# Tuning a nanobody against an archaeal DUF192 domain-containing protein

The target, a DUF192 domain-containing protein from Archaea: MIQNKTKNKILTDESKLLSNPWEQSKGLMFSKKKGDYGLIFDFGKERQVSLHMFFVFYSIDVLFLDSNKKVVDMKQGFKPFTTYTAKKRVKYVLELPNKVISLTNTSLGDLISIK

The starting nanobody, numbered sequentially rather than by an antibody scheme: QVKLQESGGGLVQPGGSLRLSCASSVPLSSITAMGWYRQAPGKQRELVAGIDSSGKTMYADSVKGRFTISRDDAKNTVFLQMNSLTTEDTAVYYCNAITFENGKWRNYWGQGTQVTVSS

Predicted structure:
């Protein structure tokens, strides 16, 4: 479960942790997922992160978290065949269903719980 | 630097077949995934089919069972076999490749090849 503690809102009920480089390189690529689960990328330390949406059929929302799980960057409506580079160095990336950020009023500075 | 060269487009009657080719200037083993997108007049570019470095494939629902993507590593080429074509398949078809280089994703497109299905 991924929760916005600051807003007291559930972002997703189901989640999958991707902590090794192989899982992280695959991400959503070649997936037709329509479920309400999130992907959690844990890079082990804060670093520059670049994402892509090639070979993905649907848009997503993305949260970028520092080592304290604070939201330091966001990408709403991340569309197929585009790329995005986080504006800050981050330890976690959350790939969430489309519109979750707007529906939960998630904002920069919010604290996220990953359980 | 990856350069992609498409070929095999053309005019075909409904029910016909075409095979598209996309030659890569680099070994396919250095490419994370390749595939085909298409863009019909007045529509947004859409994913058609993809194949990754392990040989795993994917297809848009609209082309499943009719289109087959394949790769030939010795020729540095990805193919799209298109069978049972309909007028809805008329579009410019673009080859696409993605690589992960120096910590960043890179994206390469071919020039496109026209496929026209009409009687």

Every structure and outcome below is a computed prediction, and none is a measurement.

## CDR1 and CDR2 near the target's F30 and F55

Q: What does G50→S, in the nanobody's CDR2, do to the starting design?

A: It is predicted to be harmful, so the starting design remains the incumbent, the best design so far. G50 only grazes the target's F30 and F55, and with serine there the complex cannot be modelled confidently. Glycine has no side chain, so one inference is that even a small addition crowds these rings.

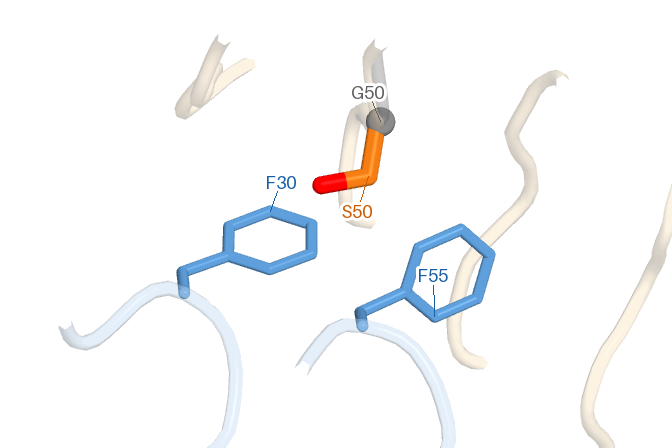
G50→S laid onto the earlier design's pose, with the old residue gray, the new one orange and target F30 and F55 blue. Dashes in these pictures mark polar contacts in a single prediction; the description keeps to bonds found in a majority of the models.

Q: How does A33→S, in CDR1, fare?

A: Predicted affinity decreases, and alanine stays. Its methyl group rests against the target's M29, F30 and F55, whereas the serine candidate has no reliable placement. A hydroxyl would probably give up water here without finding a hydrogen-bond partner among these nonpolar side chains.

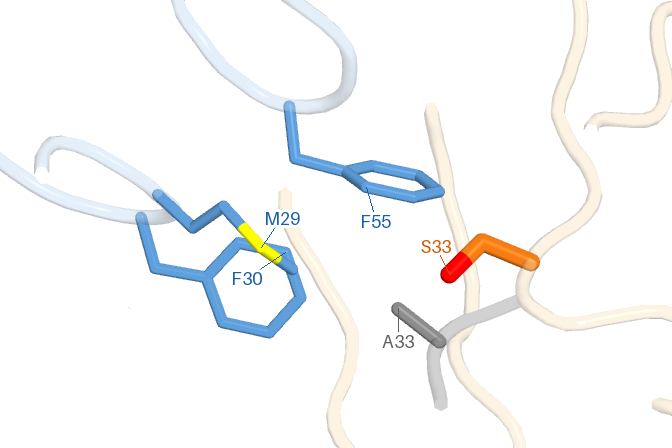
A33→S beside target M29, F30 and F55.

## CDR3 and its neighbouring loops

Q: What follows from I98→V, in CDR3?

A: The mutation is predicted to be neutral and is not carried forward. Valine is one carbon shorter than isoleucine but lies against the same target residues, H52, F54 and F55. Either branched, nonpolar side chain seems able to cover this aromatic surface.

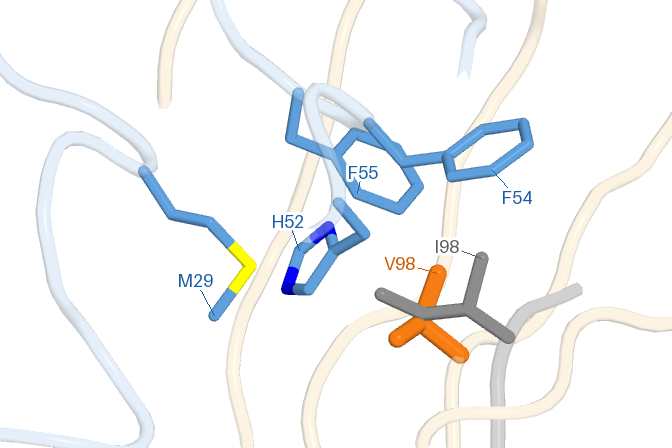
I98→V with target M29, H52, F54 and F55.

Q: Does K104→R, also in CDR3, change the prediction?

A: It comes out about level, and the incumbent stands. Lysine brushes the target's Q48, while arginine brushes its S50. The positive charge is conserved and neither side chain engages much, which may be why the choice matters little.

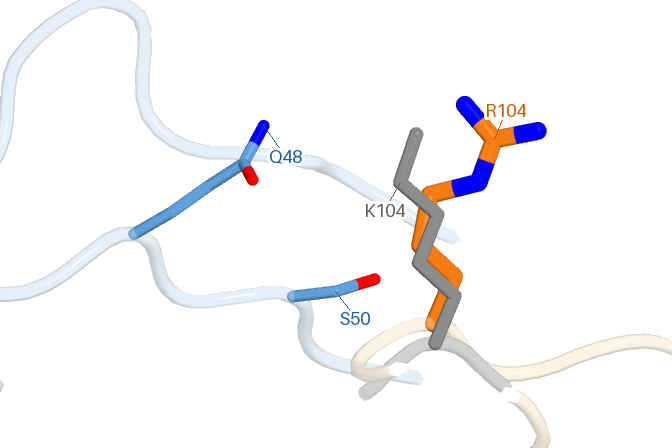
K104→R near target Q48 and S50.

Q: What happens with G35→N/D52→F, in CDR1 and CDR2?

A: The pair is predicted to be deleterious and is dropped. In the incumbent, G35 lies just within reach of target F55, while D52 sits against target F30 and forms a salt bridge, a pairing of opposite charges, with target K26. The candidate yields no trustworthy pose. Crowding at 35, or lost charge and added bulk at 52, could be responsible.

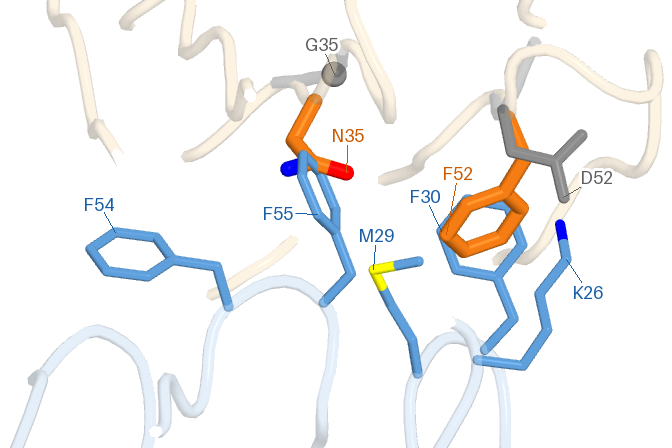
G35→N/D52→F laid onto the earlier pose, with target K26, M29, F30, F54 and F55.

Q: How does W105→E, in CDR3, compare with the incumbent?

A: Predicted affinity increases greatly, and this candidate becomes the incumbent. Tryptophan lies against the target's L51 and H52, whereas glutamate hydrogen-bonds to its S25 and H52. A carboxylate plausibly suits the hydroxyl and imidazole of those partners better than a bulky ring does.

Other contacts shift as well. The binder's K56 gains a hydrogen bond to the backbone of target F30, its N96 meets target F55, and its F100 meets target P21, although D52 loses the salt bridge to target K26. Part of the benefit may come from this wider resettling.

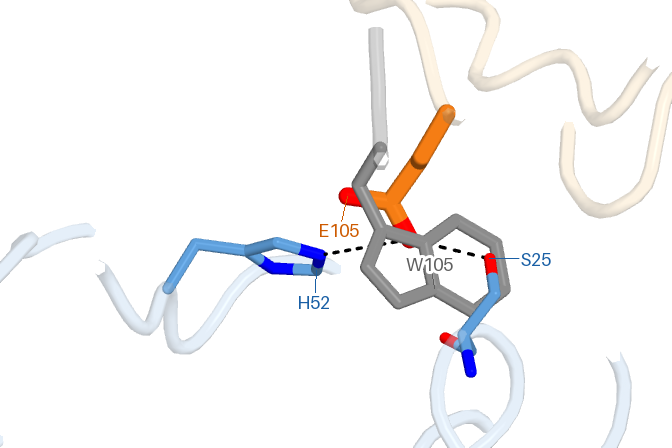
W105→E with target S25 and H52, the old binder laid onto the new pose.

Q: With E105 in place, what comes of G35→Q/F100→V, in CDR1 and CDR3?

A: This candidate comes out far behind in the prediction and is set aside. The incumbent's G35 skims target F55, and its F100 covers P21, W22 and S25 on a target helix. No dependable pose emerges after the change. Glutamine may need too much room, or valine may cover too little helix, but the effects cannot be separated.

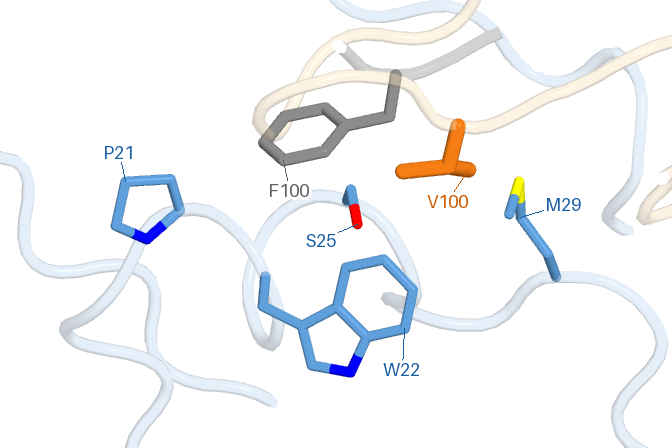
F100→V beside target P21, W22, S25 and M29.

## Around the target's M29, F55 and W22

Q: What is the effect of A33→I, in CDR1?

A: It is predicted to be very harmful, and alanine is kept. A33 fits against target M29, F30 and F55, but the isoleucine candidate cannot be placed with confidence. Isoleucine is nonpolar like those neighbours, so its size and branching are the likelier problem.

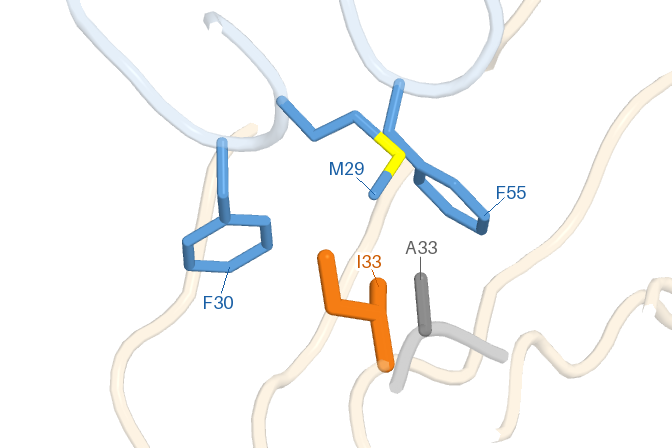
A33→I among target M29, F30 and F55.

Q: And S53→R, in CDR2?

A: Predicted affinity is essentially unchanged, so serine stays. S53 has no consistent contact with the target, while arginine reaches target W22, and the bridge between binder D52 and target K26 returns. The contacts do not explain why these additions bring no gain.

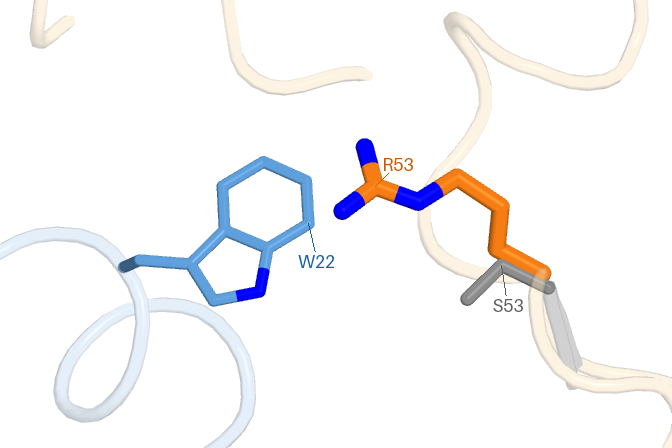
S53→R next to target W22.

Q: Where does M34→T/N96→S, in CDR1 and CDR3, land?

A: Far behind in the prediction, and neither mutation is kept. M34 only grazes target F55, and threonine is similarly marginal against target F30 and F55. At 96, asparagine rests on F55, which the shorter serine scarcely reaches. Binder E105 settles closer against target H52, but binder M58 and A60 lose their packing against target F55 and F57, respectively. A looser fit over the aromatic patch may explain the loss, though neither mutation can be singled out.

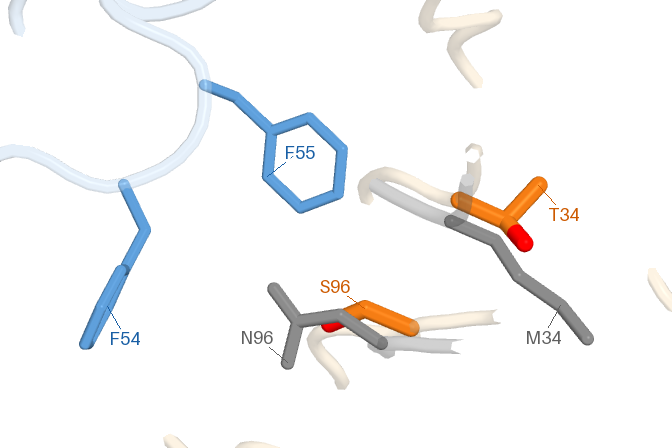
M34→T/N96→S with target F54 and F55.

Q: What about A33→P/I98→V, again in CDR1 and CDR3?

A: The combination is predicted to be strongly deleterious and is discarded. In the incumbent, A33 contacts target M29, F30 and F55, and I98 contacts target F54 and F55. The candidate has no convincing pose. Since I98→V alone is neutral in the starting design, suspicion falls on proline, which restricts the backbone and removes its amide hydrogen.

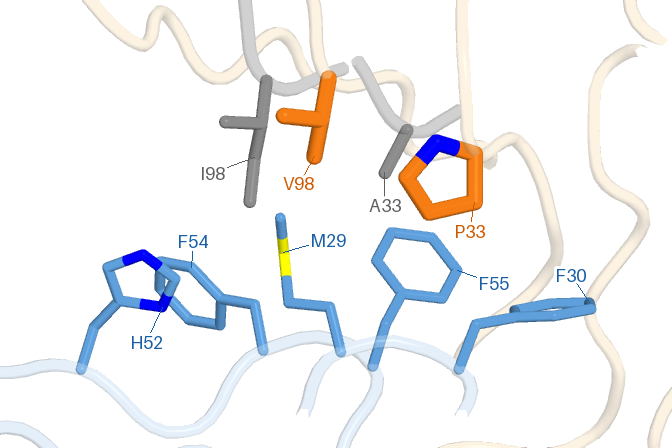
A33→P/I98→V with target M29, F30, H52, F54 and F55.

## The target helix from P21 to K26

Q: How does T32→V/F100→L, in CDR1 and CDR3, perform?

A: It is predicted to be beneficial and gives the new incumbent. T32 only brushes target M29, whereas valine nestles against W22, S25 and K26 of the target helix. Leucine at 100 keeps phenylalanine's contacts with target P21 and W22 but gives up S25, against which binder E105 now packs. Binder D52 both touches target K26 and forms the salt bridge with it.

Valine replaces threonine's hydroxyl with a methyl, which may suit the tryptophan ring and the hydrocarbon stem of the lysine. The credit, however, belongs to the pair.

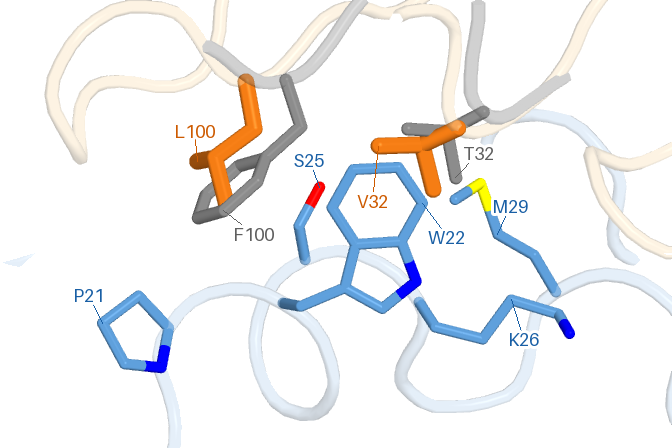
T32→V/F100→L along target P21, W22, S25, K26 and M29.

Q: What does D52→L, in CDR2, do on this background?

A: Predicted affinity decreases, and aspartate is retained. Leucine still lies against target K26 and F30 but cannot form the salt bridge. This suggests that the charge is useful here, although the bridge comes and goes in earlier candidates without tracking their outcomes.

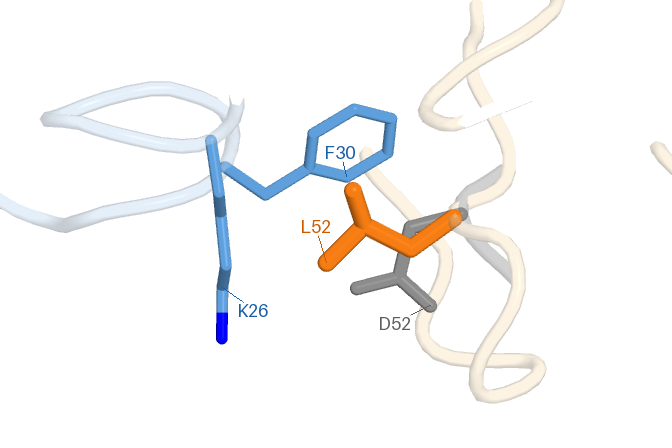
D52→L beside target K26 and F30.

Q: What is the verdict on V32→T/L100→Y, in CDR1 and CDR3?

A: The pair is predicted to be harmful, so V32 and L100 stay. Threonine holds on to target K26 but loses valine's contacts with W22 and S25. Tyrosine keeps leucine's contacts with target P21 and W22 and adds S25. Meanwhile, binder D52 and E105 no longer pack against target K26 and S25, respectively. The helix seems to favor the aliphatic pair over threonine with an aromatic partner, whether phenylalanine or tyrosine.

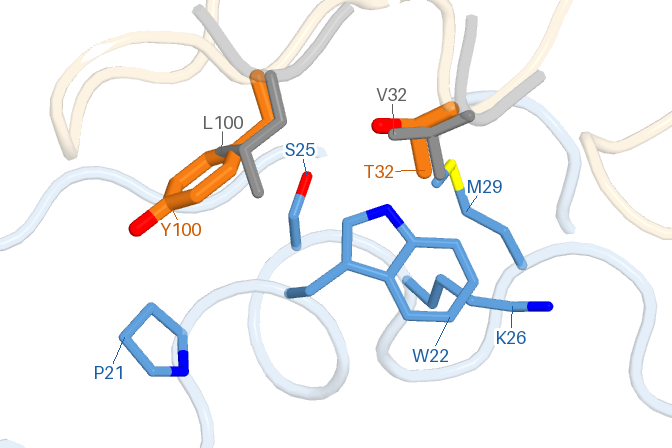
V32→T/L100→Y along target P21, W22, S25, K26 and M29.

## The target's phenylalanine-rich loops

Q: What results from M58→L/N96→M, in CDR2 and CDR3?

A: The candidate comes out ahead in the prediction and takes over as incumbent. Leucine contacts target F30, F55 and F57, just as methionine does at 58. At 96, methionine extends asparagine's contact with target F55 to include F54, while binder N107 eases away from F54. A flexible, nonpolar chain plausibly suits these rings better than an amide, but leucine may contribute too.

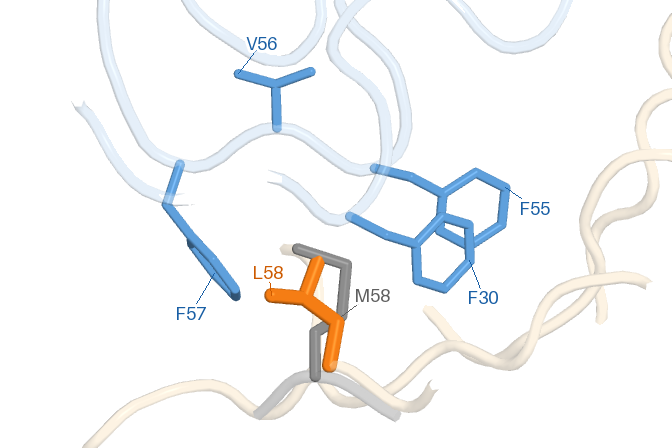
M58→L with target F30, F55, V56 and F57.

Q: How does N107→Q, in CDR3, turn out?

A: It is predicted to be harmless but no better, and is not adopted. Asparagine hardly reaches target F54, while the longer glutamine rests against it. Laying a polar side chain on this ring apparently adds little.

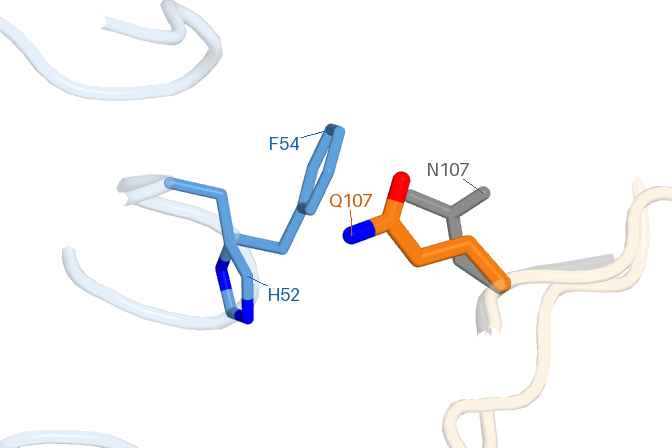
N107→Q near target H52 and F54.

Q: What does G50→W/Y59→W, both in CDR2, bring?

A: Predicted affinity decreases sharply, and the incumbent holds. G50 has only glancing contact with target F30 and F55, as Y59 does with target F57. With both tryptophans, no binding arrangement is predicted confidently. Crowding at 50 would agree with the serine result, although a role for position 59 cannot be excluded.

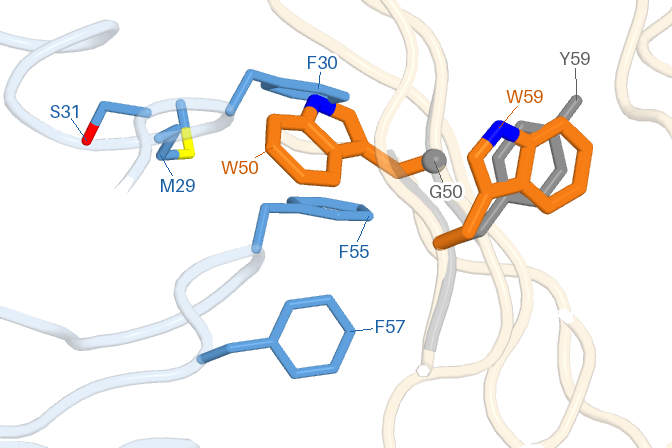
G50→W/Y59→W laid onto the earlier pose, with target M29, F30, S31, F55 and F57.

Q: How does A33→V/L100→D, in CDR1 and CDR3, fare?

A: It is predicted to be highly deleterious and is not kept. The incumbent sets A33 against target M29, F30 and F55, and L100 against target P21 and W22, while the candidate's placement is uncertain. Valine may overfill the space at 33, as isoleucine seems to, and aspartate would bring a charge to a nonpolar surface. Either or both could matter.

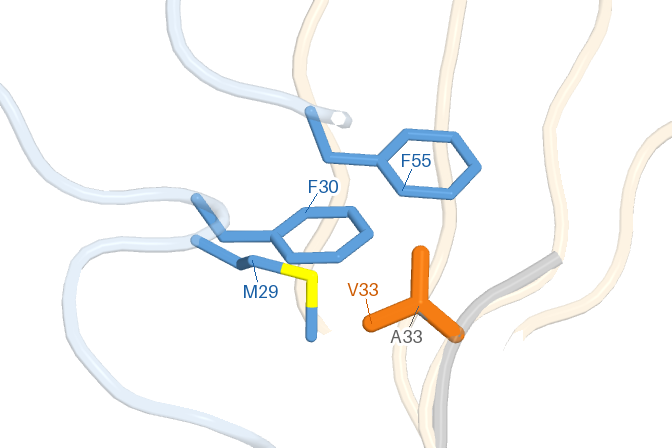
A33→V laid onto the earlier pose, with target M29, F30 and F55.

## The whole interface

The best design carries T32→V/M58→L/N96→M/F100→L/W105→E. It comes out far ahead of the start in the prediction, and its interface is modelled with confidence.

Its sequence: QVKLQESGGGLVQPGGSLRLSCASSVPLSSIVAMGWYRQAPGKQRELVAGIDSSGKTLYADSVKGRFTISRDDAKNTVFLQMNSLTTEDTAVYYCMAITLENGKERNYWGQGTQVTVSS

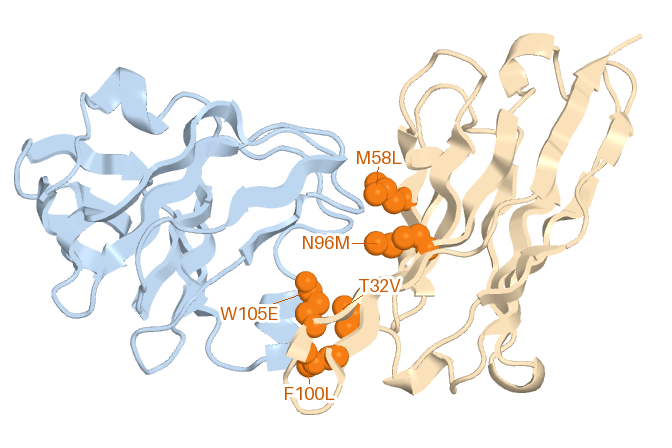
The final complex, with the target pale blue, the binder pale orange and side chains that differ from the start as orange spheres.

The predictions favor a binder that covers the target's F30, F54, F55, F57 and F81 with largely nonpolar side chains. The binder's L58, M96 and I98 do this from the CDRs, with valine tolerated at 98. Its framework adds Y37, R45, L47, A60 and W109, none of them varied here. Binder Y37 and K56 also hydrogen-bond to the target backbone at F55 and F30, respectively.

Along the target helix, the predictions favor aliphatic side chains at binder positions 32 and 100, taken together, and acidic ones where polar partners are available. Binder D52 pairs with target K26, and binder E105, the clearest single gain, hydrogen-bonds to target S25 and H52.

They also favor keeping the binder's small residues small. Every candidate that replaces A33, G35 or G50 falls behind, although G35 changes only alongside other mutations. Avoid bulk or polarity at those positions, the loss of the acid at 52, and the combination M34→T/N96→S. Longer side chains at binder positions 53, 104 and 107 bring no predicted benefit.